# Mutating a minibinder against an antibiotic biosynthesis monooxygenase

Target, an antibiotic biosynthesis monooxygenase from Actinomycetota: MDPLYLVAVIKPKAEGAATVREFLDSMIAATRDEDGCEMYDLVVGDDDPSTWLMIEKWSSREHWDAHMVTPHVAKGNEALAGLLREPTELRFYSAK

Starting minibinder, 87 residues: SLYEIYRRSPYAERLARSPKLRQAAREVLEFVESAAEKGEDLYADAYEKLLEILRKYRIEDPQDRLLLMEFMQYLFVRAEKELEARR

Structure prediction before any mutation:
């Protein structure tokens, strides 16, 4: 199995940023307990603090696919829908 | 109903763009409806069912696979709200 790396680009509205952060903290805890989750870290851009990145590593693409249909992801995406400046962008990478 | 929610959703137009994708989406909807009607854990077997549907309709394009995953997420949340409204 090849590991999967991805970055989720999250752009909270200023008014919703605290709420988005609280929700992401909860989702991080649940996600880190999932099979195949090797890294799930929220980071912020020093040059643009209004854009956040979720840096993720999974043991395989299949592990990430399973993650996508969990309750914490489904509820999280619904809760965030009105709080973002644009939909979350997913960027996928492979190890070299 | 979940069907009415689906028809009004941002997914209806995107999922209708091919017969294979429309058929796969119908089966996703039926799975979520069935689980909700039986009072079952909506998320149990979700991944296995998704894989079954993707294979059955030969949904191979990564964007189409992601769309169906997002649609399933959307339905789970609405099905939970519908179950809570019955209380």
């Amino acid at each position: 199995m090849d590991p999967l790396y991805l970055v989720a680009v999250i752009k909270p509205k200023a008014e919703g940023a605290a709420t988005v952060r609280e929700f992401l903290d909860s989702m991080i805890a649940a996600t880190r307990d999932e099979d195949g989750c090797e890294m799930y870290d929220l980071v912020v851009g020093d040059d643009d603090p209004s854009t956040w990145l979720m840096i993720e590593k999974w043991s395989s693409r299949e592990h990430w696919d399973a993650h996508m249909v969990t309750p914490h992801v489904a509820k999280g995406n619904e809760a965030l829908a009105g709080l973002l400046r644009e939909p979350t962008e997913l960027r996928f990478y492979s190890a070299k | 109903s979940l069907y009415e929610i689906y028809r009004r959703s941002p997914y209806a137009e995107r999922l209708a763009r091919s017969p294979k994708l429309r058929q796969a989406a119908r089966e996703v909807l039926e799975f979520v409806e069935s689980a909700a009607e039986k009072g079952e854990d909506l998320y149990a077997d979700a991944y296995e069912k998704l894989l079954e549907i993707l294979r059955k309709y030969r949904i191979e394009d990564p964007q189409d696979r992601l769309l169906l995953m997002e649609f399933m997420q959307y339905l789970f949340v609405r099905a939970e709200k519908e179950l809570e409204a019955r209380r």

The site lay along a mostly helical stretch of the target, with nonpolar Met68, Val69, Pro71 and Ala74 among charged Asp65, Lys75 and Glu78, and extended to a strand carrying Leu90. The binder faced it with helices 4 and 5 and a loop.

All structures and outcomes here came from computational prediction, and none was measured experimentally. Residues below are the binder's unless marked as the target's.

## 1. A46Q

Ala46, in helix 4, rested against target Val69. With glutamine there, predicted affinity decreased, and the starting sequence remained the working design. The mutant could not be placed reliably, perhaps because a longer, polar side chain suited this nonpolar contact poorly.

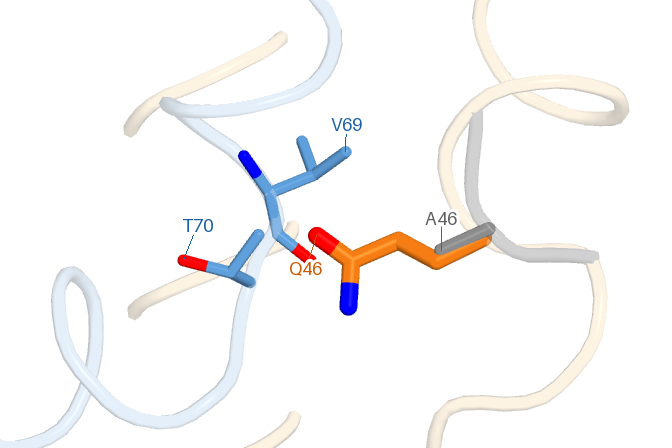
A46Q laid onto the earlier pose near target Val69 and Thr70, with the old side chain gray, the new one orange and target residues blue. Here and below, any dashes link polar atoms that lie close in one sampled model; some don't hold up in repeat predictions, and the text doesn't count them.

## 2. E70Y

Glu70, in helix 5, had no consistent partner on the target. The tyrosine mutant was a better predicted binder and became the working design. Tyr70 lay against target Met68, and Tyr47 gained contact with target Val69. An aromatic ring probably covered the methionine better than a carboxylate could.

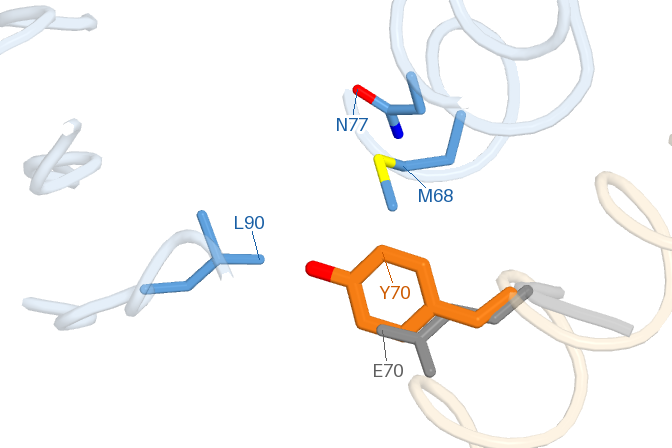
E70Y with target Met68, Asn77 and Leu90.

## 3. Y43F

Loop residue Tyr43 touched target Thr70, Pro71 and Ala74. Removing its hydroxyl decreased predicted affinity sharply, and the mutation was dropped. No dependable binding arrangement emerged, which the old contacts did not explain.

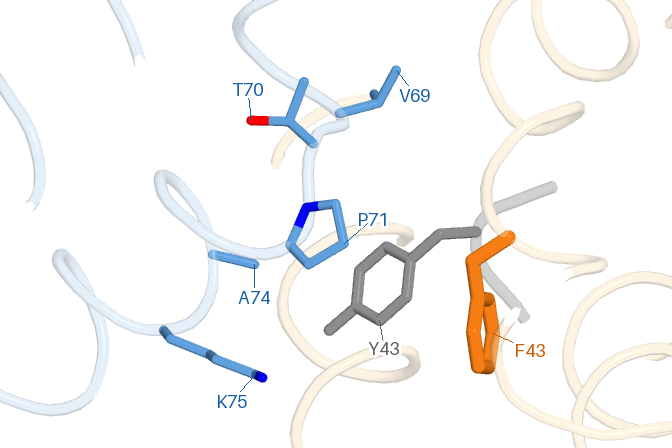
Y43F with target Thr70, Pro71 and Ala74.

## 4. Y47L, M72W, V77Y

Tyr47, in helix 4, hydrogen-bonded to the backbone of target Glu62 and touched target Asp65, Ala66 and Val69. In helix 5, Met72 met target Val69, and Val77 met target Ala74 and Glu78. The mutant was a far poorer predicted binder and was discarded.

Leu47 kept the packing without the hydrogen bond, Trp72 stayed on target Val69, and Tyr77 exchanged target Ala74 for Lys75. Tyr43 also lost target Ala74, and Lys81 its salt bridge to target Glu78. Added bulk may have disturbed the fit, but no single mutation could be blamed.

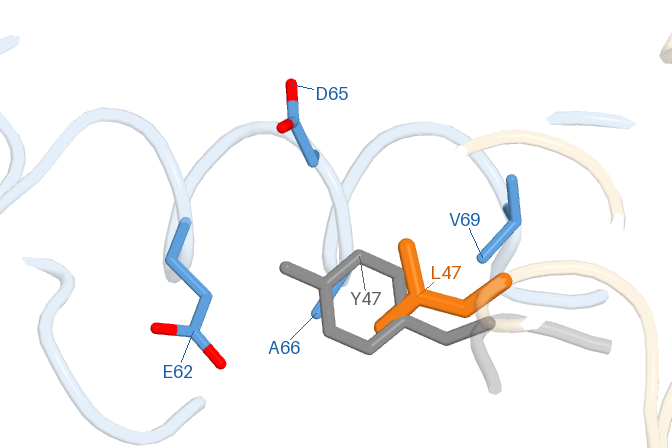
Y47L with target Glu62, Asp65, Ala66 and Val69.

## 5. L66V, Q73F, R78L

Along helix 5, Leu66 touched target Trp64 and Leu90, while Arg78 paired with target Glu78. Gln73 contacted target Ala74 and hydrogen-bonded to the target's Asn77 and Met68 backbone. Predicted affinity decreased greatly, and none of the mutations was kept. The complex became uncertain, plausibly in part because nonpolar replacements could supply neither the hydrogen bonds nor the salt bridge.

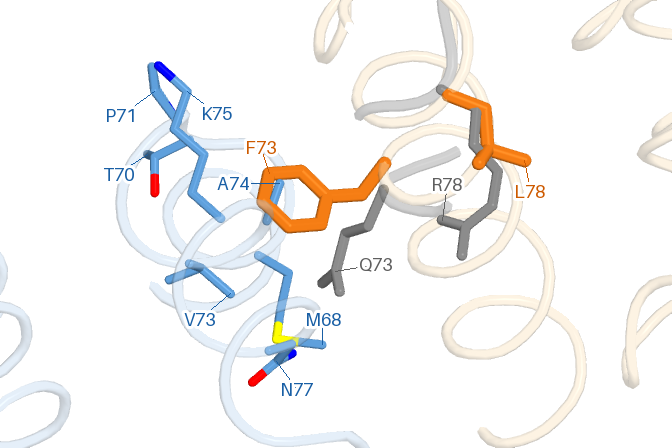
Q73F and R78L laid onto the earlier pose near target Met68, Ala74 and Asn77.

## 6. R78N

Arg78, salt-bridged to target Glu78, was changed alone. Asparagine made a poorer predicted binder, so arginine stayed. Asn78 found no lasting contact, probably lacking the reach and charge to engage the glutamate.

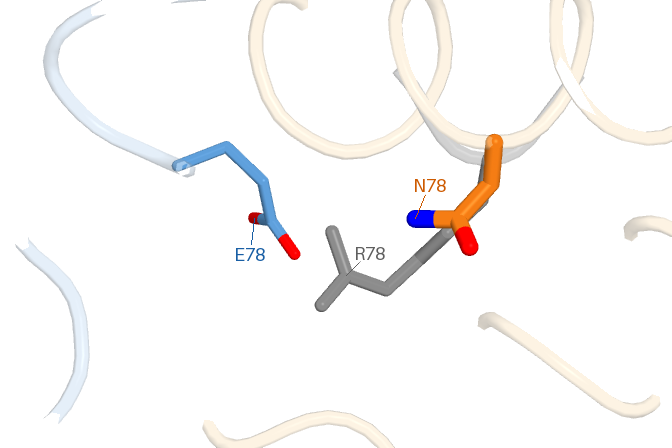
R78N with target Glu78.

## 7. L51R

Leu51 sat in helix 4 without regular target contact. Arginine increased predicted affinity and joined the working design. Arg51 had no steady partner either, and Tyr47 lost its contact with target Val69 and its hydrogen bond to target Glu62. The contacts did not explain the gain.

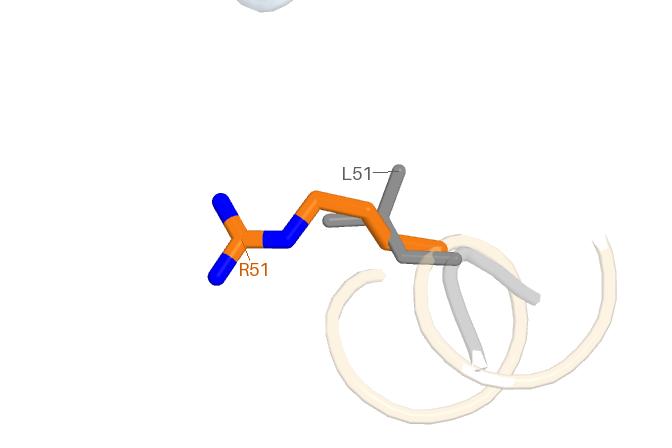
L51R, with no target residue near enough to draw.

## 8. Y43W, L66F, E80N

Tyr43 lay against target Thr70, Pro71 and Ala74, and Leu66 against target Trp64 and Leu90. Glu80, in helix 5, formed a salt bridge with target Lys75. Together the mutations gave a much poorer predicted binder, which was set aside. Its placement was unreliable, possibly through crowding by the bulkier residues, loss of the charge pair, or both.

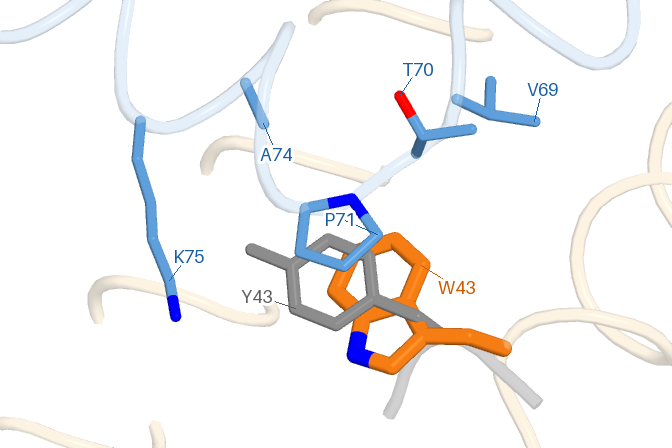
Y43W laid onto the earlier pose near target Thr70, Pro71 and Ala74.

## 9. Y43F

Tyr43, still touching target Thr70, Pro71 and Ala74, became phenylalanine, this time with Arg51 present. Predicted affinity was essentially unchanged, and tyrosine was retained. Phe43 made the same contacts, suggesting that the ring did the packing in this background.

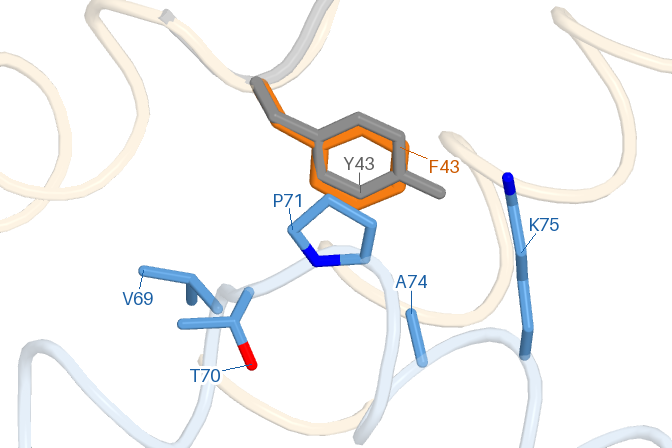
Y43F beside target Thr70, Pro71 and Ala74.

## 10. P19E, F76L, L83V

Pro19 in helix 3 and Leu83 in helix 5 had no stable target contacts, while Phe76, also in helix 5, only grazed target Val69. Predicted affinity increased, and all three mutations entered the working design.

Glu19 and Val83 gained no partners, and Leu76 remained marginal, but Tyr43 and Val77 now reached target Lys75. The binder may have settled differently, though the mutations' contributions could not be separated.

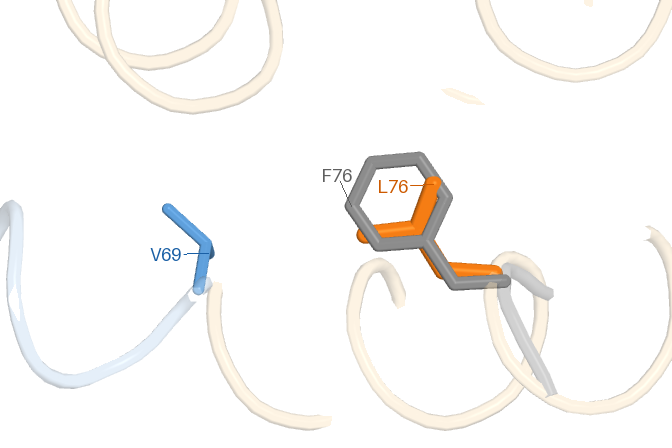
F76L with target Val69.

## 11. Y47R

Tyr47 leaned on target Asp65 and Ala66. Arginine caused a large decrease in predicted affinity and was rejected. Arg47 touched only target Ala66 and formed no salt bridge with target Asp65, so a broad ring seemed more useful here than a complementary charge.

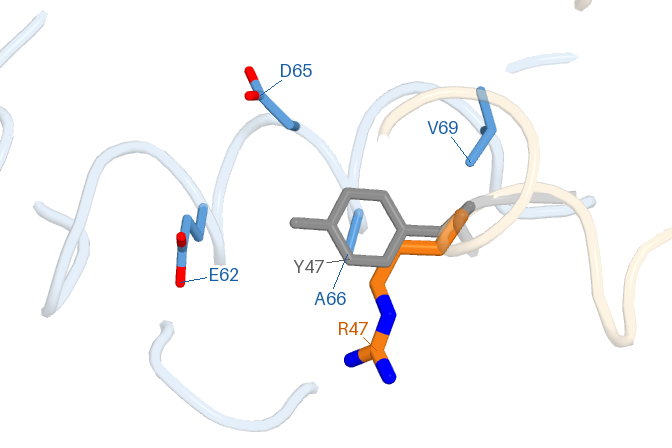
Y47R with target Glu62, Asp65, Ala66 and Val69.

## 12. Y43F

Tyr43, now contacting target Thr70, Pro71 and Lys75, again became phenylalanine. The mutant was a comparable predicted binder and was not adopted. Phe43 held target Thr70 and Pro71 and traded Lys75 for Ala74. The hydroxyl appeared dispensable here, although mutant 3 suggested that this depended on the rest of the sequence.

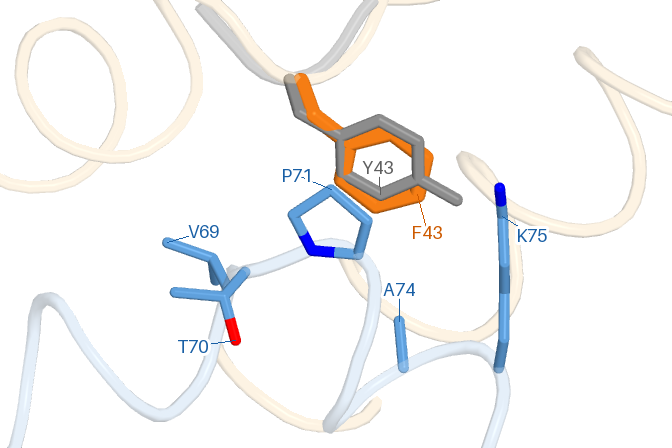
Y43F with target Thr70, Pro71, Ala74 and Lys75.

## 13. A46D, R78H, E80Q

Ala46 touched target Val69, while Arg78 and Glu80 paired with target Glu78 and Lys75, respectively. Predicted affinity decreased steeply, leaving the working design as it was. No convincing complex formed in the model. Placing a charge against valine and weakening the salt bridges could each have contributed.

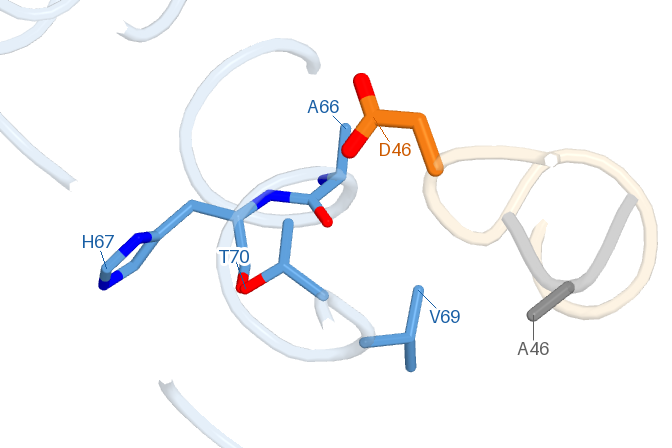
A46D laid onto the earlier pose near target Ala66, Val69 and Thr70.

## 14. E60D

Glu60 occupied a loop and made no persistent target contact. Shortening it to aspartate left predicted affinity about level, and glutamate stayed. Asp60 kept the charge and also lacked a partner, which probably explained the result.

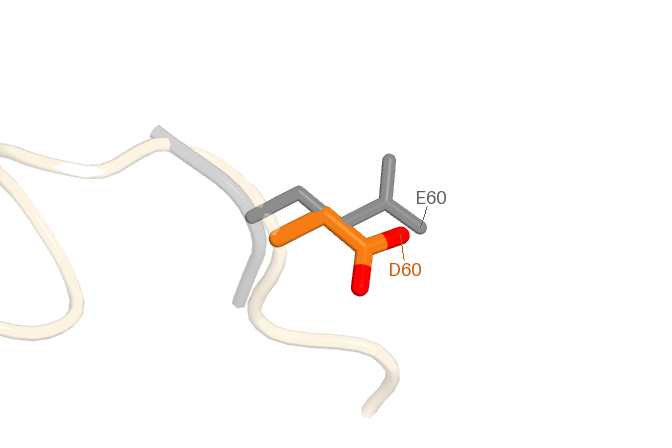
E60D, with no target residue close enough to show.

## 15. Y47F, R65W, V77L

Tyr47 contacted target Asp65 and Ala66. In helix 5, Arg65 formed a salt bridge with that same aspartate, and Val77 sat against target Ala74, Lys75 and Glu78. This combination was a far poorer predicted binder and was dropped. It had no well-defined position on the target, perhaps owing to the lost charge pair or the extra bulk.

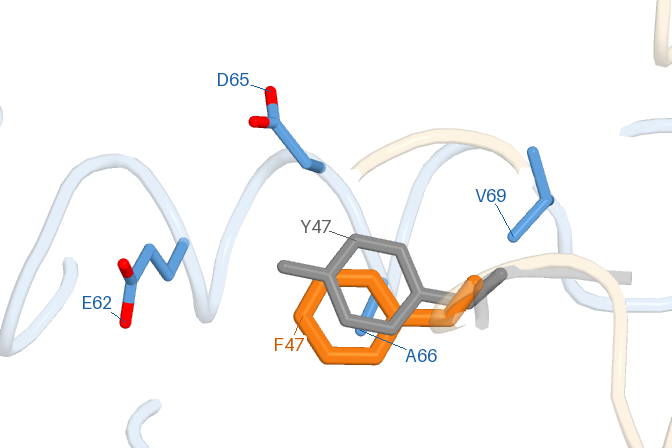
Y47F with target Glu62, Asp65, Ala66 and Val69.

## 16. Y43V, L66Y, M69V

Tyr43 touched target Thr70, Pro71 and Lys75, and Leu66 touched target Trp64, Leu90 and Phe92. Met69, in helix 5, lay across target Asp65 and Met68. A large decrease in predicted affinity followed, and nothing was carried forward. The binding geometry was uncertain. The valines may have been too short, or the tyrosine too large.

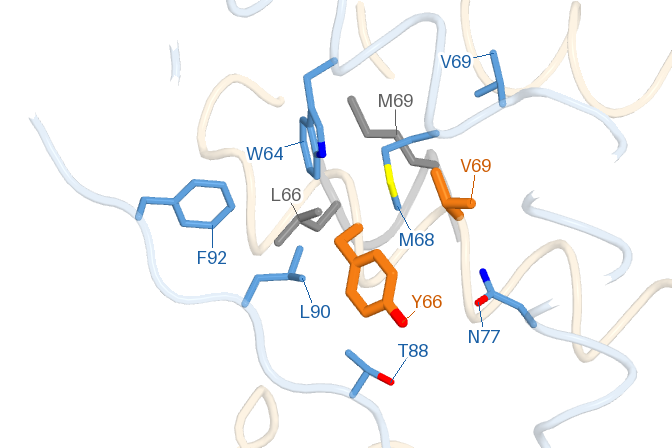
L66Y and M69V with target Trp64, Met68, Leu90 and Phe92.

## 17. E82M

Glu82, in helix 5, did not regularly touch the target. Methionine gave a similar predicted binder and was not kept. Met82 also lacked a partner, so its nonpolar side chain presumably added nothing to the interface.

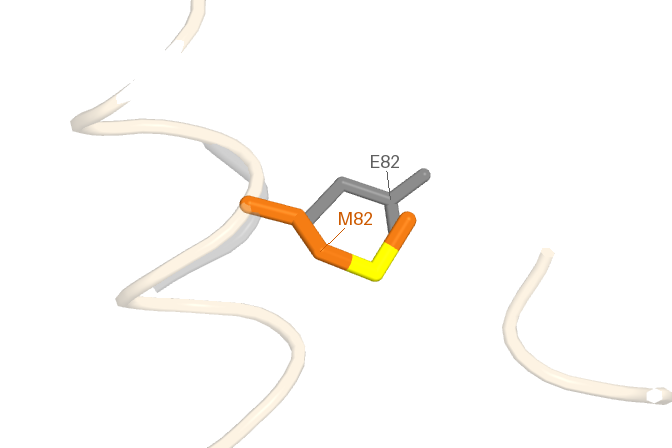
E82M, with no target residue within drawing range.

## 18. L66F

Leu66 nestled among target Trp64, Leu90 and Phe92. With phenylalanine, predicted affinity decreased greatly, so leucine remained. Phe66 kept the aromatic neighbors but lost target Leu90, suggesting that shape mattered here as well as hydrophobicity.

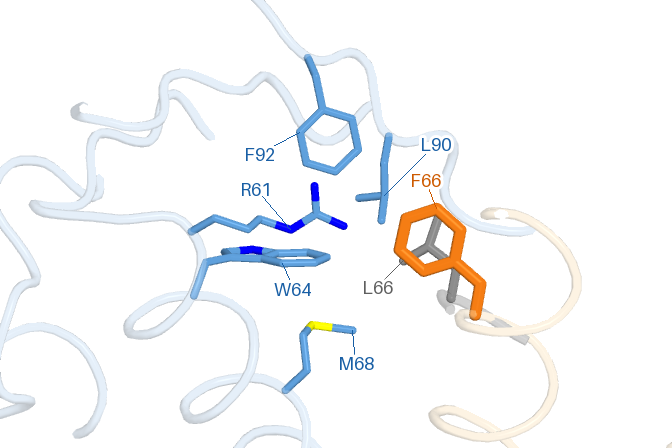
L66F with target Trp64, Leu90 and Phe92.

## The final design

Mutant 10 was the best overall, carrying P19E, L51R, E70Y, F76L and L83V. It was a far better predicted binder than the start, with a confidently modelled interface.

Final sequence: SLYEIYRRSPYAERLARSEKLRQAAREVLEFVESAAEKGEDLYADAYEKLREILRKYRIEDPQDRLLLMYFMQYLLVRAEKEVEARR

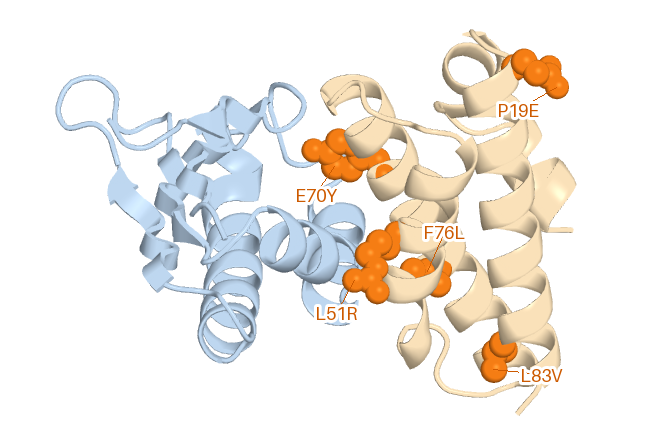
The final complex, with the target pale blue, the binder pale orange and side chains that differ from the start as orange spheres.

## What the predictions favored

The predictions favored closely fitted nonpolar contacts: leucine at 66 against target Trp64, Leu90 and Phe92, tyrosine at 70 on target Met68, and a small alanine at 46 beside target Val69. Tyrosine suited position 47, over target Asp65 and Ala66, and position 43, over target Thr70 and Pro71. Phenylalanine matched it at 43 only in the later backgrounds.

Among polar contacts, the clearest preference was for a long, positive side chain at 78, opposite target Glu78. The final model also retained Gln73's hydrogen bonds, salt bridges from Arg65 and Glu80 to target Asp65 and Lys75, and packing by Met69, Met72 and Val77. These residues were changed only in combinations, so their individual importance remained uncertain.

Some predicted gains came from positions with little or no target contact, including 51. At the interface, the predictions argued against an aromatic ring at 66, a larger polar residue at 46, arginine at 47, and removing the charge at 78.